The target is a VWA domain-containing protein from Gammaproteobacteria: MKSTTSKIRTQLYGLVQASQRVAHRNQRSGKRVDARKLHRVVTGDTRVFLKPEAKKRPNTAVHILVDMSSSMAYKAANGKERQDIAREASLAISMALEAIPGVNPAVTFFGGNRNQPVFSVVKHGDTVQNRAGRFGFKATGGTPMAEAMWYAAFELTKTREERKMLIVVTDGQPQSAPACRSVIDLCERSDVEVIGIGVETTAVSGLFQKNIVIDDAAALQRTLFKLMERSLTAFAA

The starting design is a 77-residue minibinder: DRDDRDDRDDRDDDDELEREEEASMQRFMRLLTRAVENPDLKPEVIAELARLAKKFGKKSPAFAKLLKVFAKFILEN

Structure prediction before any mutation:
Amino acid sequence: MKSTTSKIRTQLYGLVQASQRVAHRNQRSGKRVDARKLHRVVTGDTRVFLKPEAKKRPNTAVHILVDMSSSMAYKAANGKERQDIAREASLAISMALEAIPGVNPAVTFFGGNRNQPVFSVVKHGDTVQNRAGRFGFKATGGTPMAEAMWYAAFELTKTREERKMLIVVTDGQPQSAPACRSVIDLCERSDVEVIGIGVETTAVSGLFQKNIVIDDAAALQRTLFKLMERSLTAFAA
Amino acid sequence: DRDDRDDRDDRDDDDELEREEEASMQRFMRLLTRAVENPDLKPEVIAELARLAKKFGKKSPAFAKLLKVFAKFILEN
């Protein structure tokens, strides 16, 4: 327990450091040049390039969807069930993200019965520790991925954060690939970044433009942390 | 740090409204998903959208905006 707590604490420090560095990169807006700023430069107003460097919070809402279908009860090579690995990874990343000012995480599991395809674990604005018991949801049922993504997209658009990210963690095929493509298309057109993470599956490669396939389920937590660290430090949004 | 904080009246009212919106949203999401696979359900999607807009539109402007975005998407596809 102490080594697990120490690892989480170290990862939290890394994400906090990343959030503090983001202010310097946000000032450049990538390679695009704002036409209003060009006009000021031409007229001799050089202060547009000398704005004080201020720490800027990431201003990002992140919704993490975790597949809890029946196949998630299978064991990974390390002897742990996929569901336990995913549960632990989603808890760890949500605790880390919650600690970063300007980041608004949520976690939702999908699977279960046909009348309730999603199970809200941590809502945007919740305190993760107050919801810790909900992470105990056991893998069961089918793979209602489209319904989960509709739900997450709705919840993301209600958040006040300007940048919206939807991360889908799955170990297989959705119940309806056409429905998934429809909601992914909506997200991409609506400035919601969508990223699929395939746990020992390539199914995400055929569904998500941005996707990561991990060959070993044990890498899931590290993959989530690396994805968020890169995303929050890049200021690409 | 007493447990009484968890039962605050203001939080209970906000939680109930949020639950109603969430349940309606989940039902609508299931309908949307089915309608992609069965175009005969498009009129039902439109009818449900109208009902949700009436029920939540004035109480939740953010929810109403979301419904308009999805209505455009559904009607165009």

The site centres on a target helix bearing the aromatic residues W150, Y151 and F154, flanked by the stretches R114 to K123 and S176 to S190. The binder meets it with helices 1 and 3. All structures and binding outcomes here are computational estimates, and none has been measured. Each trial mutates the parent sequence, meaning the best binder so far, and is compared with it.

Q: Binder F70, on helix 3, rests against target W150, F154 and L186. What does F70→R do?

A: Predicted binding is reduced, and the variant cannot be placed reliably on the target. A charged side chain probably suits this hydrophobic patch poorly.

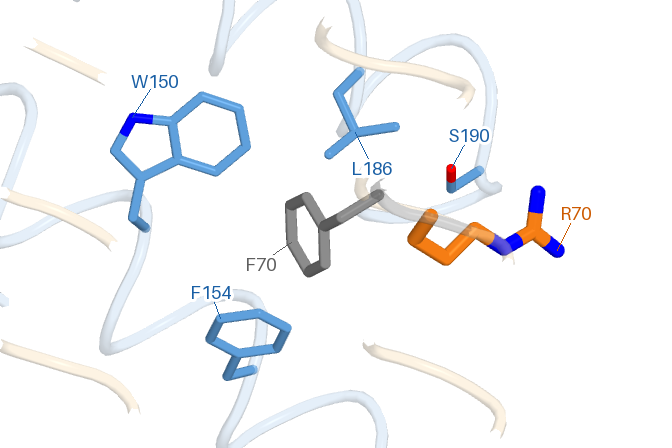
F70→R laid onto the parent's pose, with the old side chain gray, the new one orange, and target W150, F154 and L186 blue. The close-ups each come from a single predicted structure, whose polar contacts are dashed; only those that persist from model to model count as bonds in the text.

Q: On helix 1, binder E22 forms a salt bridge with target K123 and both touches and hydrogen-bonds to Y151. How does E22→G fare?

A: Predicted affinity decreases, and the binding geometry is uncertain. Glycine has no side chain to make those contacts and may also loosen the helix.

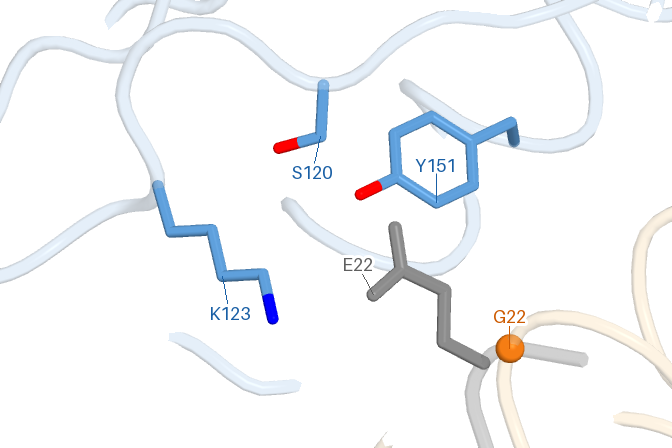
E22→G beside target S120, K123 and Y151.

Q: Further along helix 1, Q26 touches target V118, while M29 lies against target W150 and Y151. What follows from Q26→H with M29→H?

A: The pair underperforms in silico and yields no dependable pose. Histidine may fit the aromatic surface less well than flexible methionine, though either mutation could be responsible.

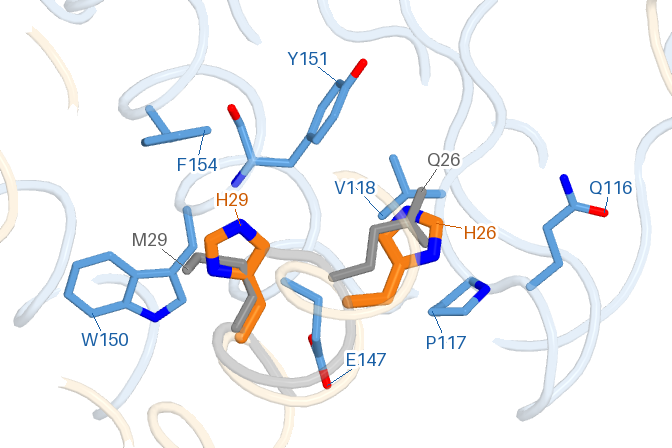
Q26→H and M29→H near target V118, W150 and Y151.

Q: Binder E37, on helix 1, hydrogen-bonds to target S176. Does E37→Q matter?

A: Predicted affinity is lower. No trustworthy pose shows why, but a neutral amide may accept the serine's hydrogen bond less well than a carboxylate.

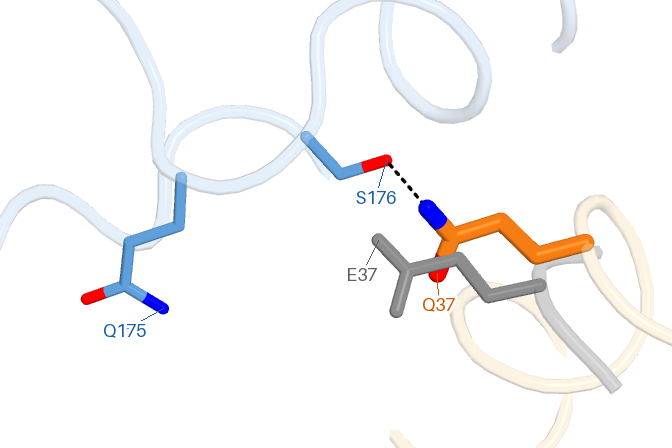
E37→Q with target Q175 and S176.

Q: L66, on binder helix 3, leans on target F154 and T157. What happens with L66→S?

A: Predicted binding is greatly improved, and S66 enters the parent sequence. Serine touches target F154 and K158, and the binder shifts: its V36 trades target P178 for S182, F70 trades L186 for A153, and F73 trades S182 for S190. Leucine is probably too bulky to let the helix settle here.

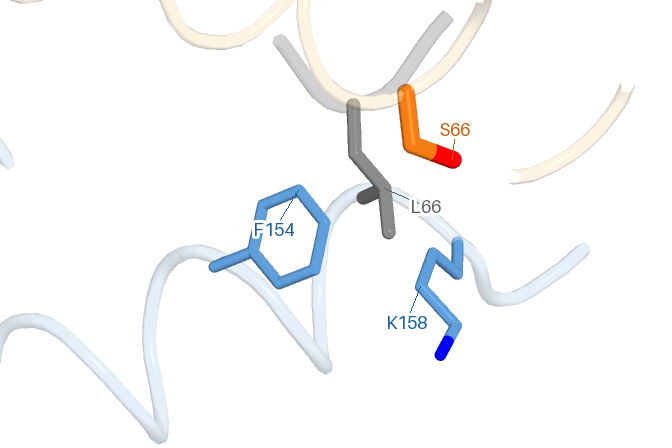
L66→S by target F154 and K158, with the old binder laid onto the new pose.

Q: On helix 1, R30 now lies along target N115 and P117, and E37 still bonds to target S176. What if their charges are swapped by R30→E and E37→R?

A: Predicted affinity decreases sharply. E30 only grazes target E147, R37 scarcely reaches S176, and binder E22 loses hold of Y151. Placing one acid near another may add to the cost of the lost contacts, but the two mutations' effects cannot be separated.

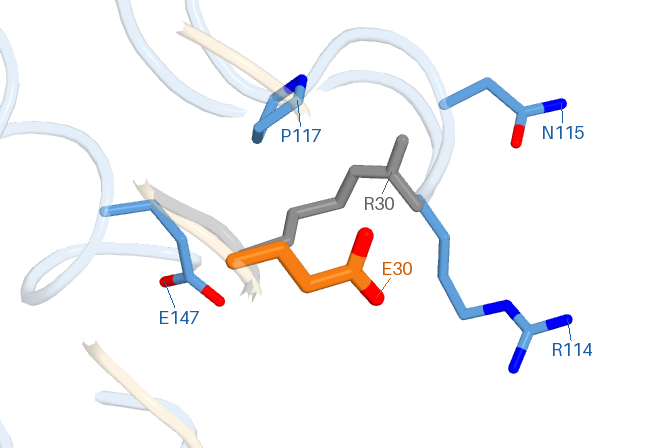
R30→E among target N115, P117 and E147.

Q: Binder Q26 touches target Q116, P117 and V118 and hydrogen-bonds to the V118 backbone. F73, on helix 3, meets target T157, L186 and S190. How does Q26→I with F73→T compare?

A: It is inferior by the score. I26 keeps P117 and V118 but lacks the hydrogen bond, and T73 reaches only L186. The missing bond, the missing ring or both could explain the result.

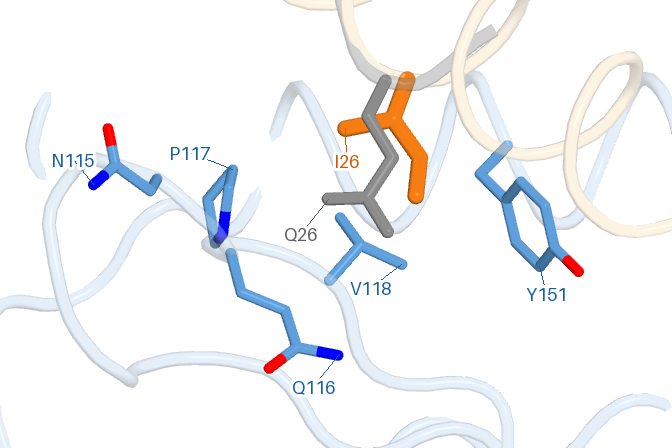
Q26→I facing target Q116, P117 and V118.

Q: Binder E22 still engages target K123 and Y151, and S66 sits against target F154 and K158. What comes of E22→D with S66→A?

A: Predicted affinity is much higher, and both mutations join the parent sequence. D22 keeps the K123 salt bridge but releases Y151, while A66 touches F154 and T157. Binder E18 and E21 gain salt bridges to target R131 and K158 respectively, although E21 also nears the like-charged E155. Alanine's helix-favoring, nonpolar character and the added charge pairs may all help, so neither mutation earns sole credit.

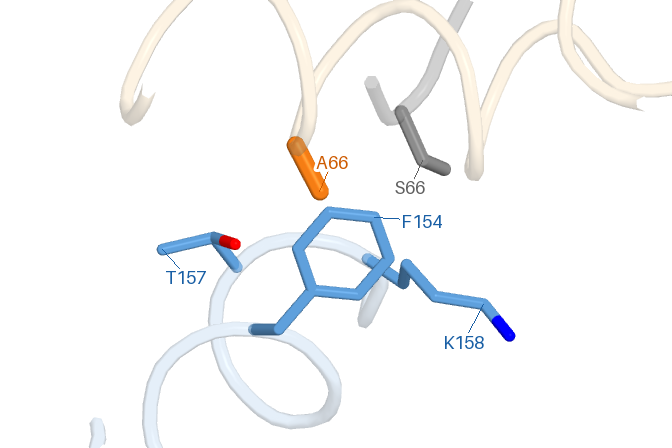
S66→A with target F154, T157 and K158.

Q: T33, on helix 1, contacts target E147 and A179 and hydrogen-bonds to W150. F63, on helix 3, touches target F154. What is the effect of T33→R plus F63→Y?

A: Predicted binding is severely reduced, with no reliable placement of the binder. Arginine may be too large for threonine's niche, though the tyrosine hydroxyl could also interfere.

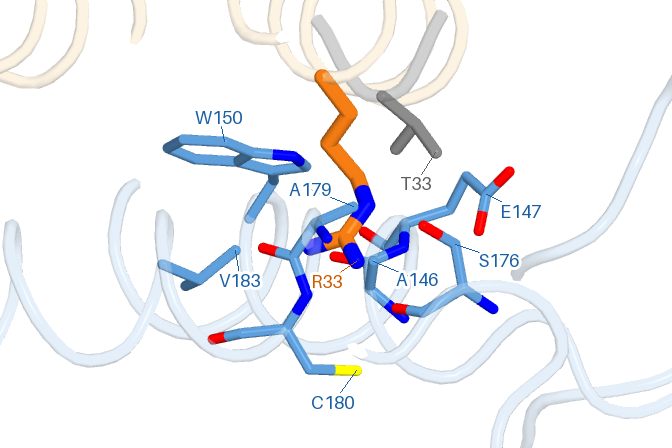
T33→R laid onto the parent's pose, near target E147, W150 and A179.

Q: Binder D22 pairs with target K123. Where does D22→N leave the design?

A: It underperforms in silico by a wide margin. N22 merely brushes target Q116 and Y151, and binder E18 loses its K123 contact and R131 salt bridge. Because asparagine is about the size of aspartate, the negative charge is probably what matters.

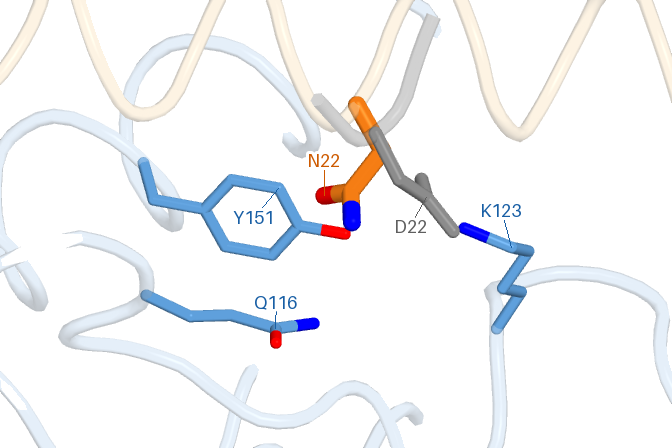
D22→N near target Q116, K123 and Y151.

Q: On helix 3, K65 hydrogen-bonds to the backbone of target T157 and T159 and touches K158. Binder F70 nestles among target W150, A153, F154 and L186. What about K65→L with F70→W?

A: Predicted affinity is far lower. L65 makes no lasting contact, W70 keeps the same neighbours, and binder E76 loses its salt bridge to target R189. Losing lysine's hydrogen bonds is a plausible cause, but crowding by the larger ring cannot be excluded.

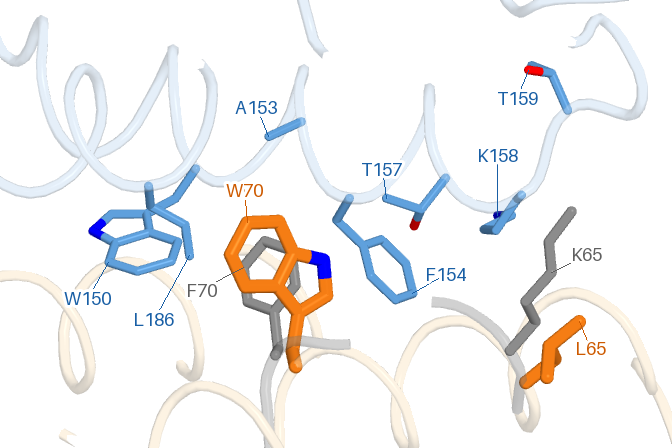
K65→L and F70→W with target W150, F154, T157 and T159.

Q: Binder R30 touches target N115 and P117 and bonds to the N115 backbone, while F73 contacts target W150, D185, L186 and R189. How does R30→Q with F73→Y turn out?

A: Predicted binding is essentially unchanged, and the parent sequence stays. Q30 retains P117 and bonds to the R114 backbone. Y73 gives up W150 but hydrogen-bonds to S182 and D185, while binder E76 loses its bridge to R189. The gains and losses may simply cancel.

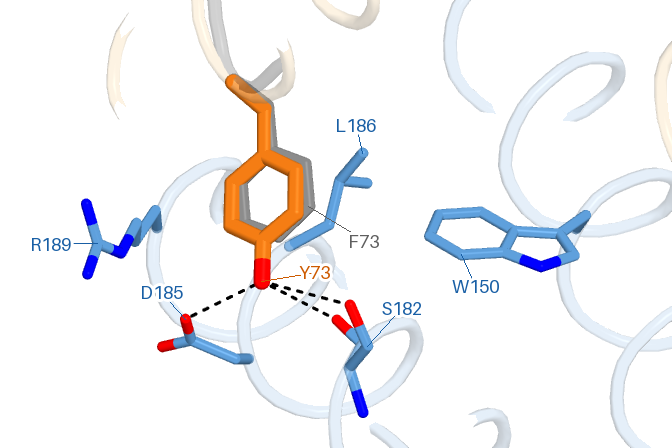
F73→Y beside target S182, D185, L186 and R189.

Q: Binder A66 sets its methyl group against target F154 and T157. What does A66→G bring?

A: Predicted affinity decreases. G66 makes only glancing contact with F154, T157 and K158, and binder K65 loses its bond to the T157 backbone. The position seems to need a small side chain, with glycine offering too little packing and too much flexibility.

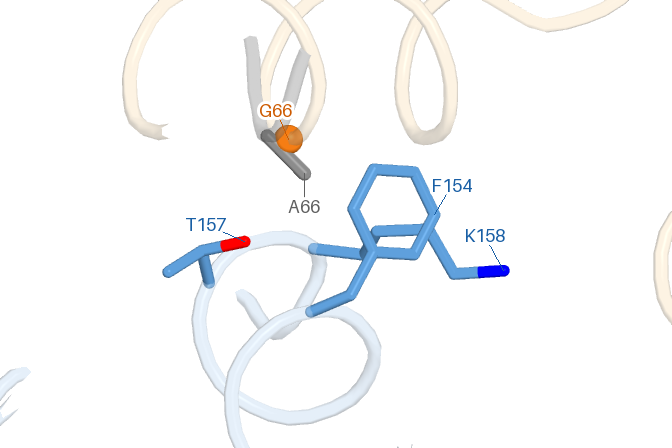
A66→G next to target F154, T157 and K158.

Q: Binder M29 stretches across target E147, W150, Y151 and F154. How does M29→N perform?

A: It is markedly inferior by the score. N29 has no persistent target contact, and the binder adopts a different pose. A short, polar amide likely cannot replace methionine's long hydrophobic chain across these rings.

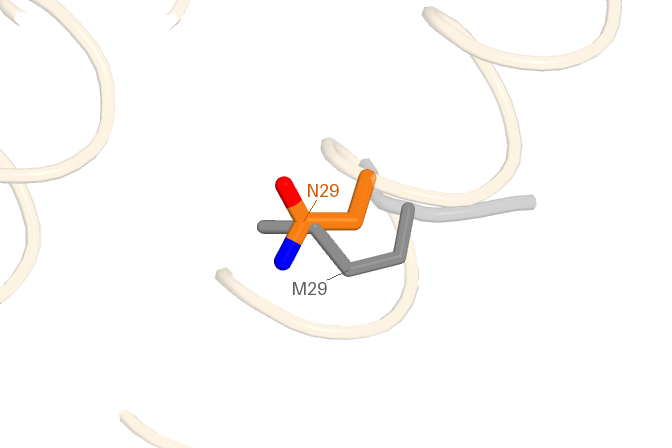
M29→N, with the old binder laid onto the new pose.

Q: Binder F63 sits against the ring of target F154. What results from F63→D?

A: Predicted binding is reduced. D63 leaves F154 for a salt bridge with target K158, while binder E21 and D22 lose their bridges to K158 and K123. The new charge pair apparently does not repay the lost aromatic contact and salt bridges.

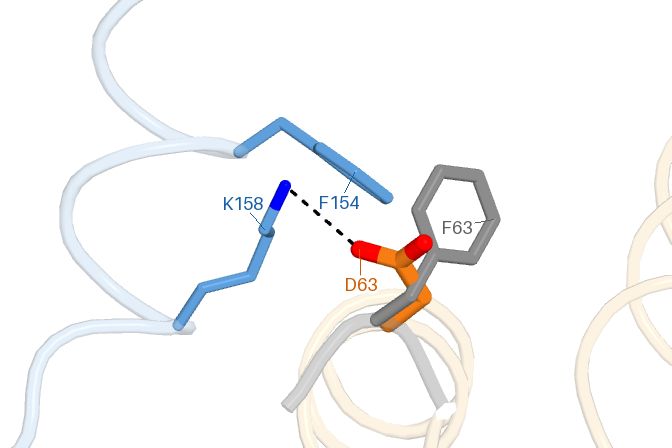
F63→D with target F154 and K158.

The best design overall carries E22→D and L66→A relative to the start and has much higher predicted affinity: DRDDRDDRDDRDDDDELEREEDASMQRFMRLLTRAVENPDLKPEVIAELARLAKKFGKKSPAFAKALKVFAKFILEN

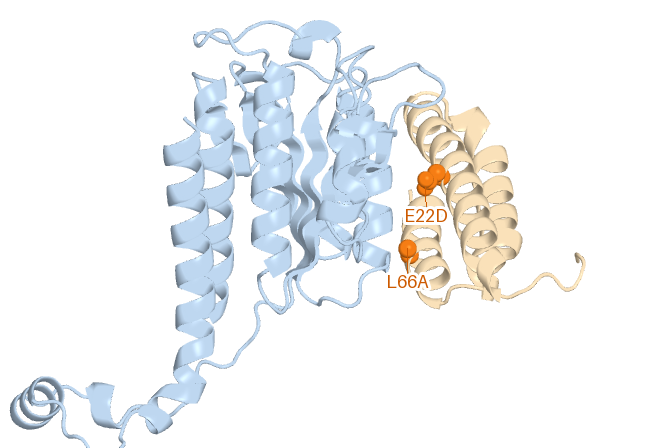
The final complex, with the target pale blue, the binder pale orange and the side chains changed by E22→D and L66→A as orange spheres.

The predictions favor a binder that covers target W150, Y151, F154 and L186 with hydrophobic side chains, notably methionine at binder position 29 and phenylalanine at 63 and 70. Position 66 does best small, with alanine in the top design. An aromatic ring appears to suit 73, although that position changes only in paired trials.

Around this core, the predictions favor an acid at binder position 22 for target K123 and glutamate at 37 for target S176. Binder Q26, R30, T33 and K65 supply further hydrogen bonds whose individual worth is not isolated, and glutamine seems tolerable at 30. The changes to avoid are polar or charged replacements at 29, 63 and 70, loss of the negative charge at 22 or 37, and either bulky leucine or glycine at 66.